# A nanobody against a bacterial PEGA domain-containing protein

Target, a PEGA domain-containing protein from bacteria: MSQIWSLMAKKSLLITAAGAMLFLSGCAGSTQFGAAKISSDPEGAEVVNLRDNSHLGTTPVNVSFAGDAGTSEFMTIQLRKQGYIDKITTFWVNKRHKTALEADDNAIDISVTLEKTGNN

Starting binder, a nanobody (VHH) of 119 residues: QVKLQESGGGLVQPGGSLRLSCASSVPVSSLLGVGWYRQAPGKQRELVAGITRDGSTDYADSVKGRFTISRDDAKNTVFLQMNSLTTEDTAVYYCNAKGLLDGREPSYWGQGTQVTVSS

The site lies mainly on the target's strands, where the aromatic F74 and W92 sit among polar residues such as T76, T90 and N94. The target's D68, R96 and loop residue R51 add charge. The nanobody meets this surface with all three CDR loops and part of its framework. Numbering is sequential along each chain and follows no antibody scheme.

Every structure and binding effect described here is computed, not measured. Each round mutates the baseline, which is the best nanobody so far, and is compared with it.

## The CDR loops against the target's strands

Round 1 combines L32Q in CDR1 with G50Y, T52S and R53I in CDR2. L32 rests on the target's T76 and T90 and makes a backbone hydrogen bond to T90, against which T52 also lies. G50 grazes the target's W92, and R53 brushes its I88 and T90. Where these mutations are made, predicted affinity falls steeply. No reliable pose emerges, so blame cannot be assigned, although losing leucine's nonpolar surface and placing a ring at a glycine position are both plausible costs. The baseline stands.

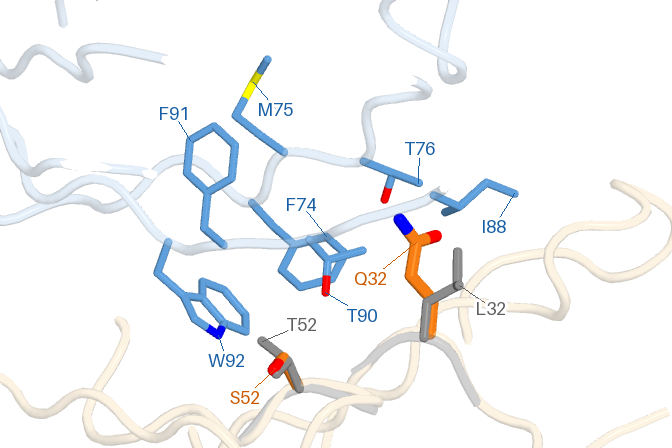
L32Q and T52S near the target's T76, T90 and W92, with old side chains gray, new ones orange and target residues blue. Only one of the repeated predictions is pictured each time, with dashes for its possible hydrogen bonds; only those that persist from model to model count as bonds in the text.

Round 2 pairs D54E in CDR2 with E105V in CDR3. D54 only skims the target's T89, whereas E105 forms a salt bridge with the target's R51, lies against F74 and hydrogen-bonds to T76. This binder is predicted to bind far more weakly than the baseline, and it is set aside. Its placement is too uncertain to show new contacts. Valine can form neither a salt bridge nor a side-chain hydrogen bond, which may matter while E105 is so engaged, but the pair does not isolate that effect.

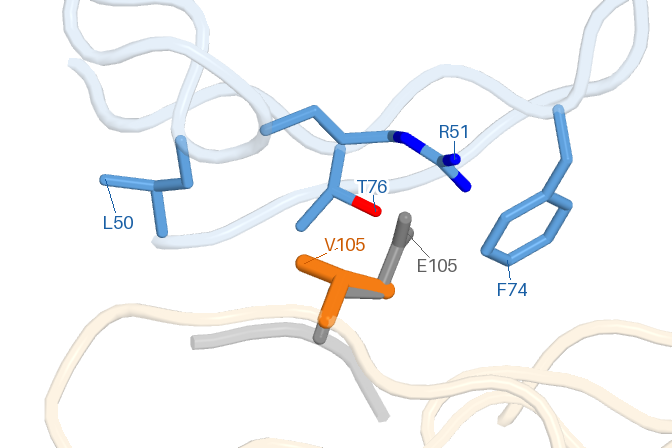
E105V beside the target's L50, R51, F74 and T76.

Round 3 makes R53I, D54E and D58N in CDR2 and K98Y in CDR3. R53 and D54 have only glancing contacts with the target's I88, T89 and T90, while D58 lies against its W92 and K98 against its F74. If these mutations are made, binding is predicted to be better, and all four enter the baseline.

The pose shifts. The longer E54 forms a salt bridge with the target's K87 and both touches and hydrogen-bonds to T89. N58 stays on W92 and adds a hydrogen bond to the target's N94, as does the backbone of the binder's Y59. Y98 sets a ring against F74, and I53 merely brushes T90. Meanwhile the binder's L32 leaves T76, and E105 leaves both F74 and T76. The new polar and aromatic contacts probably outweigh these losses, though no single mutation can take the credit.

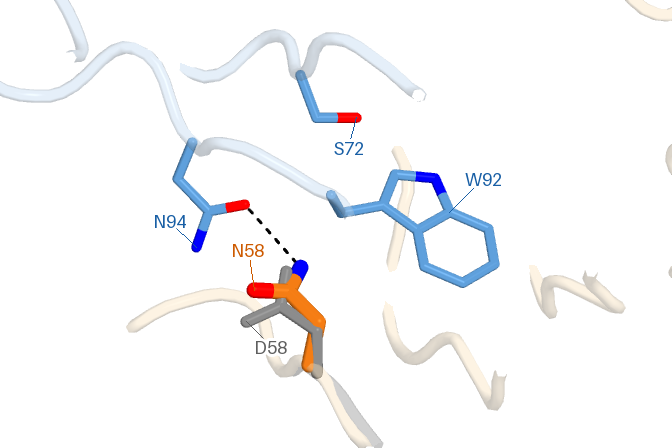
D58N with the target's S72, W92 and N94.

Round 4 tests G33D in CDR1 and Y98L in CDR3. G33 lies at the fringe of the target's F74 and W92, and Y98 sits on F74. With this pair, predicted binding weakens greatly, and neither mutation is kept. The complex cannot be modelled with confidence. A carboxylate beside aromatic rings may be costly to strip of water, and leucine lacks tyrosine's flat face, so either change could contribute.

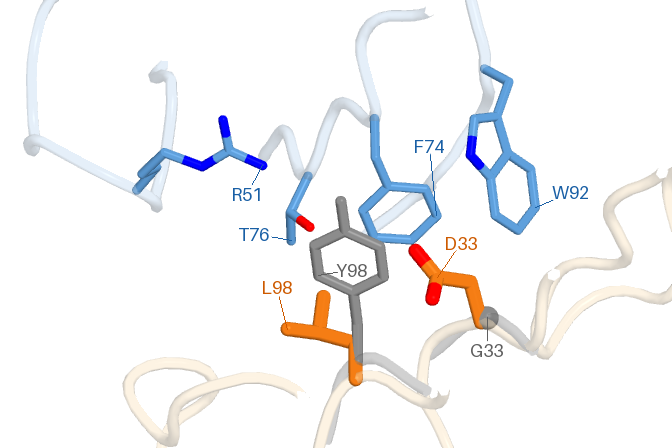
Y98L and G33D among the target's R51, F74, T76 and W92.

Round 5 joins G50Y in CDR2 to G103N in CDR3. These glycines lightly touch the target's W92 and R51, respectively. In the presence of both mutations, modelled binding appears greatly diminished, so the baseline is unchanged. There is no dependable pose to inspect. G50Y is shared with round 1, which raises the suspicion of crowding near W92, but it has had partners both times.

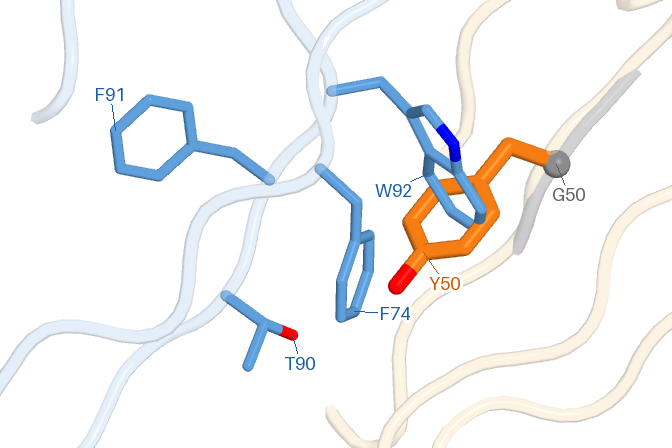
G50Y near the target's F74, T90, F91 and W92.

Round 6 makes T52H and N58M in CDR2. In the current pose both original residues lie against the target's W92, and N58 also hydrogen-bonds to its N94. These mutations within the binding region are predicted to disfavor binding strongly and are dropped. No convincing complex is found. Methionine cannot reproduce the amide's hydrogen bond, and histidine may be too bulky for the space threonine occupies.

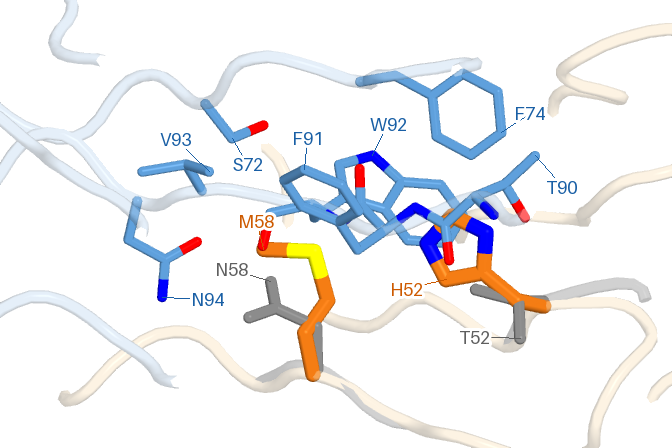
T52H and N58M along the target's T90, W92 and N94.

## CDR3 and the flank of CDR2

Round 7 changes one CDR3 residue, G103E, where the glycine just reaches the target's R51. Where this mutation is made, predicted affinity climbs, and E103 joins the baseline. The glutamate itself makes no lasting contact with the target. The gains appear in the framework, where Y37 now hydrogen-bonds to the target's W92 and Q44 settles against its D68. Replacing a flexible glycine may restrain the loop, but the contacts do not establish how the benefit arises.

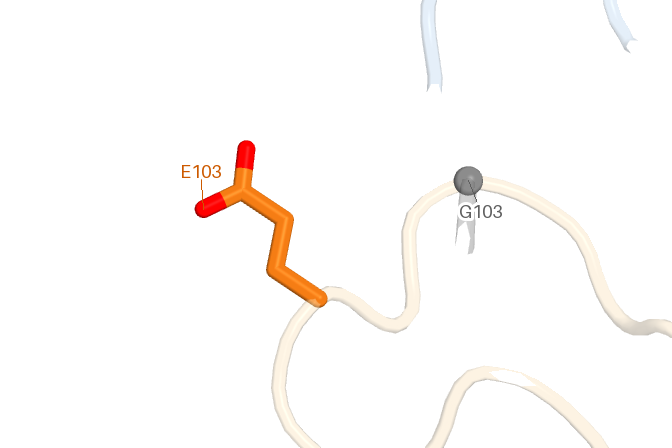
G103E, with no target residue close enough to be drawn.

Round 8 evaluates S56N, at a CDR2 position with no persistent target contact. This binder is predicted to bind about as strongly as the baseline. Asparagine makes no steady contact either, so the exchange of small polar residues probably takes place away from the interface. S56 stays.

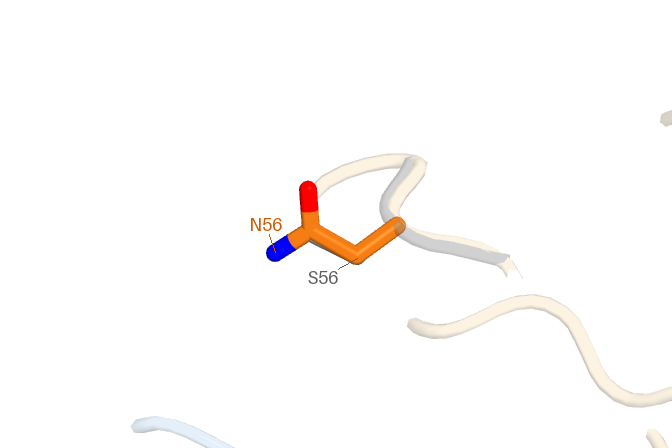
S56N, shown with no target residue in close range.

Round 9 tries Y59F in CDR2, where the tyrosine hydrogen-bonds through its backbone to the target's N94. If this mutation is made, predicted binding is comparable. F59 keeps the same bond, as one would expect when only a side-chain hydroxyl is removed. The baseline retains Y59.

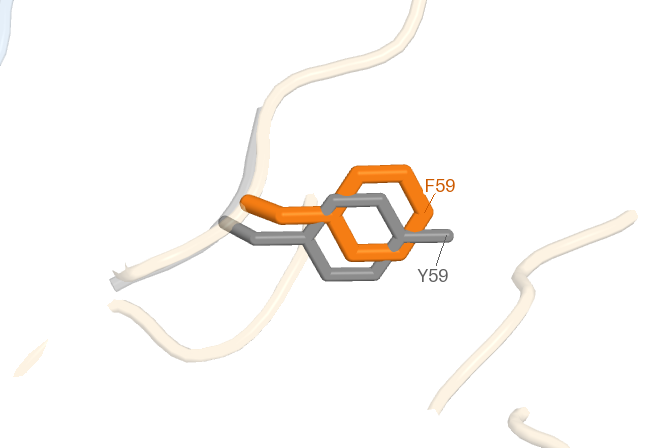
Y59F, with no target residue near enough to appear.

Round 10 tests G50Y alone, at the CDR2 glycine that grazes the target's W92. With this mutation, predicted binding weakens drastically, and the glycine stays. Again no reliable pose forms. Tyrosine here is sufficient to do the damage, so rounds 1 and 5 say little about their other mutations. The glycine's light contact probably reflects a space too tight for a large side chain.

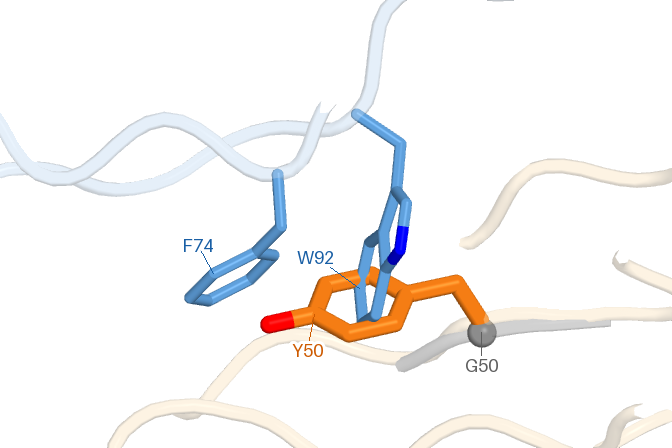
G50Y beside the target's F74 and W92.

Round 11 combines G99R and E105V in CDR3. In this baseline, neither G99 nor E105 holds a steady contact with the target. In the presence of the pair, modelled binding appears enhanced, and both are carried forward. V105 nestles against the target's L50, R51 and T76, while R99 makes no lasting contact.

Valine plausibly suits the nonpolar parts of those side chains, although an indirect contribution from R99 cannot be excluded. Compare round 2, where E105V removed a glutamate that was still bonded to the target. Here that glutamate is already idle, which suggests that a mutation's value depends on the pose it enters.

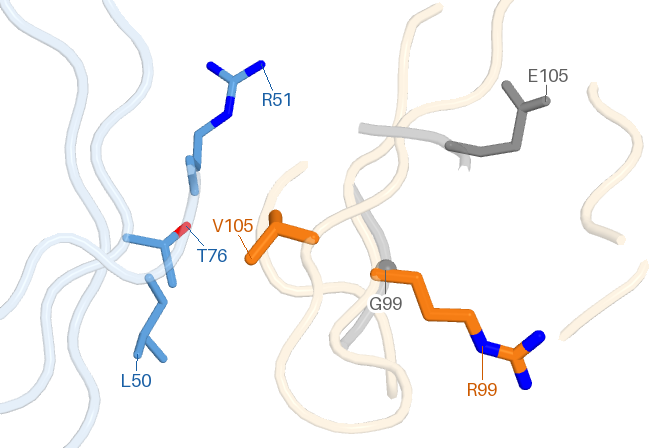
E105V and G99R, with the target's L50, R51 and T76.

## Around the target's F74 and W92

Round 12 makes G50D, again at the CDR2 glycine bordering the target's W92. This mutation is predicted to disfavor binding severely and is not kept. The binder has no trustworthy placement. Aspartate is much smaller than tyrosine and chemically very different, so the simplest inference covering both is that this position has little room for a side chain.

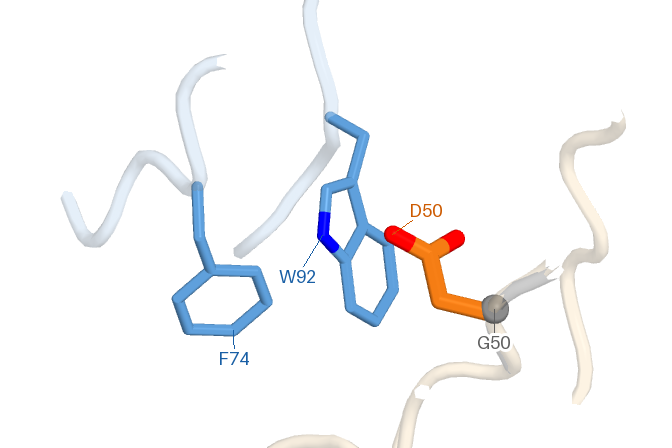
G50D next to the target's F74 and W92.

Round 13 isolates Y98L in CDR3, where the tyrosine rests on the target's F74. Where this mutation is made, predicted affinity drops sharply, and Y98 remains. Leucine still touches F74, so the contacts alone do not explain the loss. Its branched shape may fit less well than a flat ring, and being hydrophobic is evidently not enough.

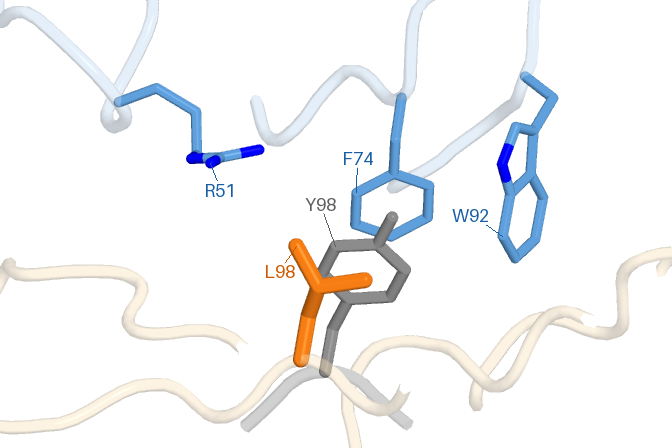
Y98L with the target's R51, F74 and W92.

Round 14 evaluates S29T in CDR1 with Y98K, D102R and R104G in CDR3. Of the original residues, only Y98 has a steady target contact, with F74. This binder is predicted to bind about as well as the baseline, which is retained. K98 lies against F74, G104 brushes the target's L50 and R51, and the binder's L32 regains T76, while T29 and R102 make no stable contact. Lysine's long chain and positive charge can both suit an aromatic face, which may explain why it fares better than leucine. The other mutations could also be masking a cost.

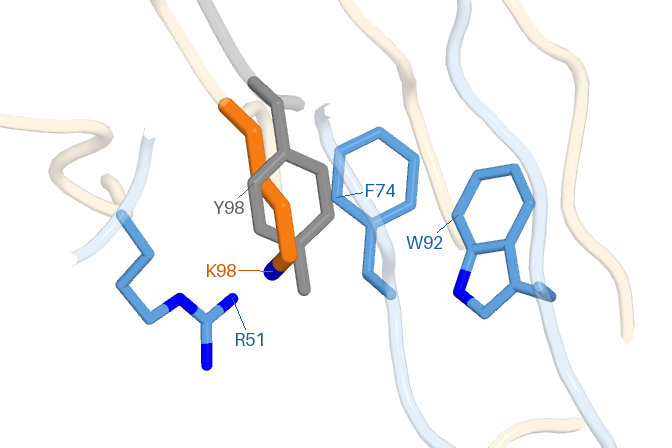
Y98K near the target's R51, F74 and W92.

Round 15 makes T52M and N58Q in CDR2. Both original residues contact the target's W92, and N58 hydrogen-bonds to its N94. If these mutations are made, predicted binding is poorer, so they are left behind. M52 touches the target's T90 as well as W92. Q58 stays against W92 but bonds to its backbone in place of N94. The binder's E54 loses its hydrogen bond to T89, and Y59 loses its backbone bond to N94. The longer side chains appear to unsettle the polar contacts along this strand.

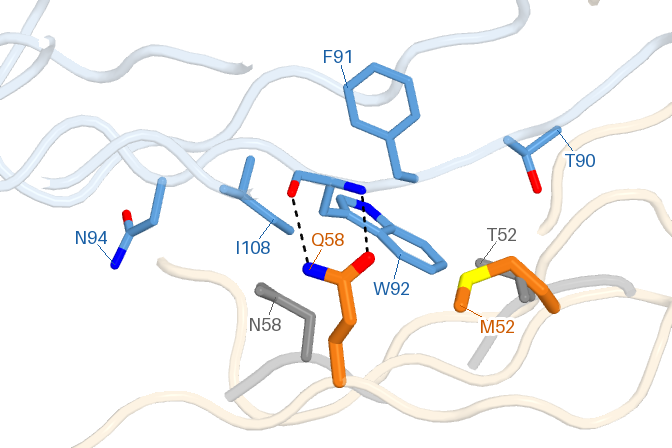
T52M and N58Q against the target's T90, F91, W92 and N94.

Round 16 pairs G35S in CDR1 with I51L in CDR2. Both G35 and I51 make only faint contact with the target's W92. With these mutations, predicted binding weakens greatly, and the baseline stands. S35 presses on W92, while L51 remains marginal. The pose moves, separating the binder's L47 from the target's S72 and breaking the hydrogen bonds from Q44 to the target's D68 and from Y59 to its N94. Even serine may wedge the partners apart, although I51L could share the blame.

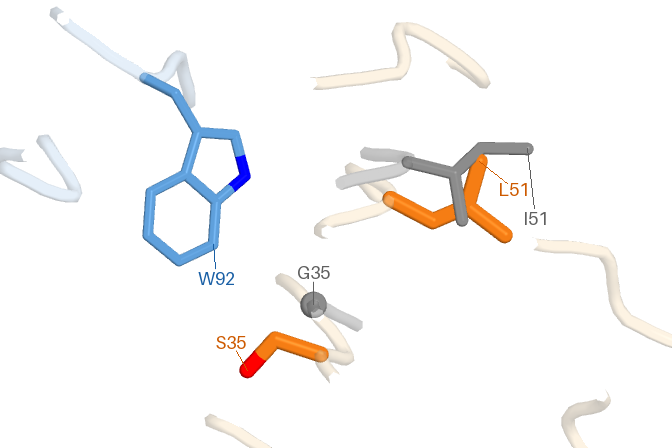
G35S and I51L beside the target's W92.

Round 17 combines T52L, E54Q and Y59S in CDR2 with E103F in CDR3. T52 lies on the target's W92, E54 hydrogen-bonds to its T89, Y59 bonds through the backbone to its N94, and E103 now grazes its L50. In the presence of these mutations, modelled binding appears much diminished, and none is adopted. L52 spreads across the target's F74, T90, F91 and W92, but Q54 disengages and S59 scarcely reaches N94. F103 still only grazes L50. As in round 15, broader packing at position 52 seems not to repay the lost hydrogen bonds.

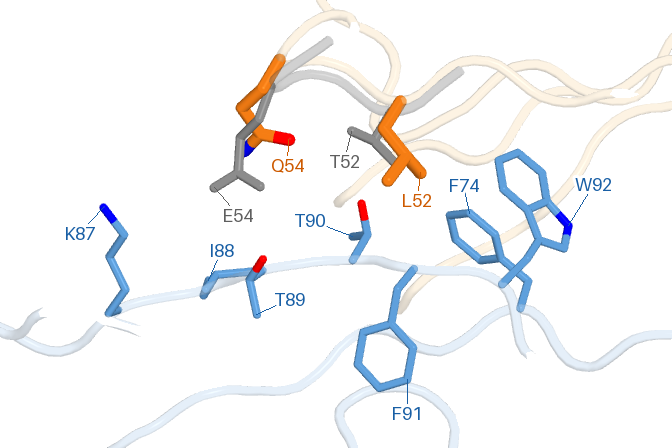
T52L and E54Q near the target's F74, K87, T89, T90 and W92.

Round 18 tests G35N alone, at the CDR1 glycine skirting the target's W92. This mutation is predicted to disfavor binding strongly, so G35 is kept. N35 does hydrogen-bond to W92, but the pose shifts. The binder's Y37 loses its own bond to W92, L32 its backbone bond to the target's T90, and E54 its bond to T89. Together with round 16, this suggests that a side chain here gains a local contact by displacing the wider interface.

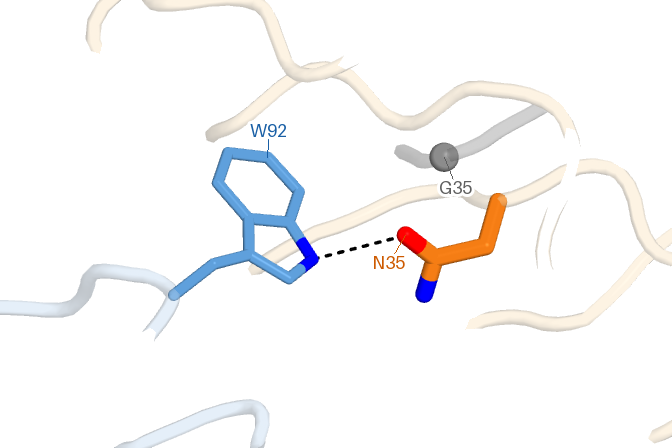
G35N with the target's W92.

Round 19 makes L32S in CDR1, E54I in CDR2, and Y98V and V105W in CDR3. L32 lies against the target's F74 and T90, with a backbone bond to T90. E54 bonds to the target's T89, Y98 rests on F74, and V105 meets its L50, R51 and T76. Where these mutations are made, predicted affinity plunges, and the baseline stands. No credible pose remains to separate the causes. The changes shrink the side chains around F74, remove a hydrogen-bonding group and put a large ring in valine's place.

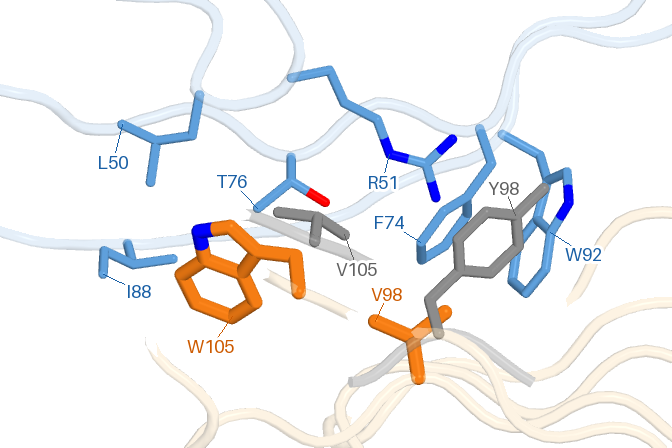
V105W and Y98V among the target's L50, R51, F74, T76 and W92.

## What the target wants from a binder

The best design is the baseline from round 11, carrying R53I, D54E, D58N, K98Y, G99R, G103E and E105V. It is predicted to bind far better than the starting nanobody, and its interface is modelled with confidence.

Final sequence: QVKLQESGGGLVQPGGSLRLSCASSVPVSSLLGVGWYRQAPGKQRELVAGITIEGSTNYADSVKGRFTISRDDAKNTVFLQMNSLTTEDTAVYYCNAYRLLDERVPSYWGQGTQVTVSS

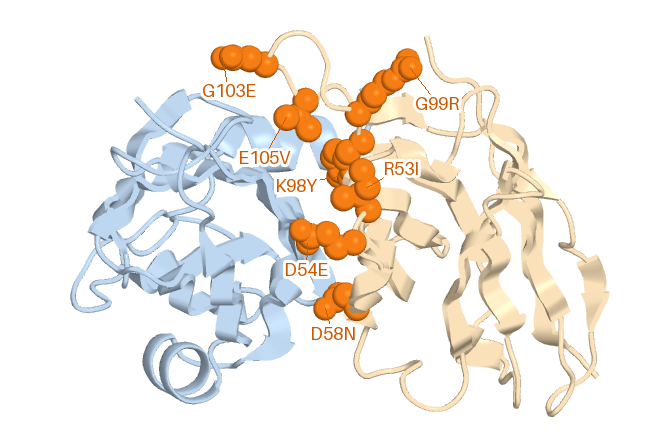
The whole final complex, with the target pale blue, the binder pale orange and side chains that differ from the start as orange spheres.

The predictions favor a close fit around the target's W92, supplied by the binder's Y37, L47, T52 and N58, with glycines at 35 and 50 leaving room. The target's F74 is covered by L32 and Y98. Tyrosine is the preferred residue at 98, and lysine is tolerated in one combination, but leucine is strongly disfavored.

Along the neighboring strand residues, the models favor polar groups of the right reach: glutamate at 54 for the target's T89, asparagine at 58 for its N94, and backbone hydrogen bonds from 32 to T90 and from 59 to N94. The framework adds Q44 against the target's D68 and a salt bridge from D61 to its R96, although the binder's K64 leaves a like charge near that arginine. In the final pose, a compact valine at 105 suits the target's L50, R51 and T76, and glutamate at 103 is favored for reasons that seem indirect. Positions 56 and 59 accept the conservative changes tried.

The predictions argue against adding side chains at 35 or 50, and against combinations that enlarge residue 52 while altering the hydrogen-bonding residues nearby. On this target, a new contact is expected to help only when the surrounding ones can stay in place or be adequately replaced.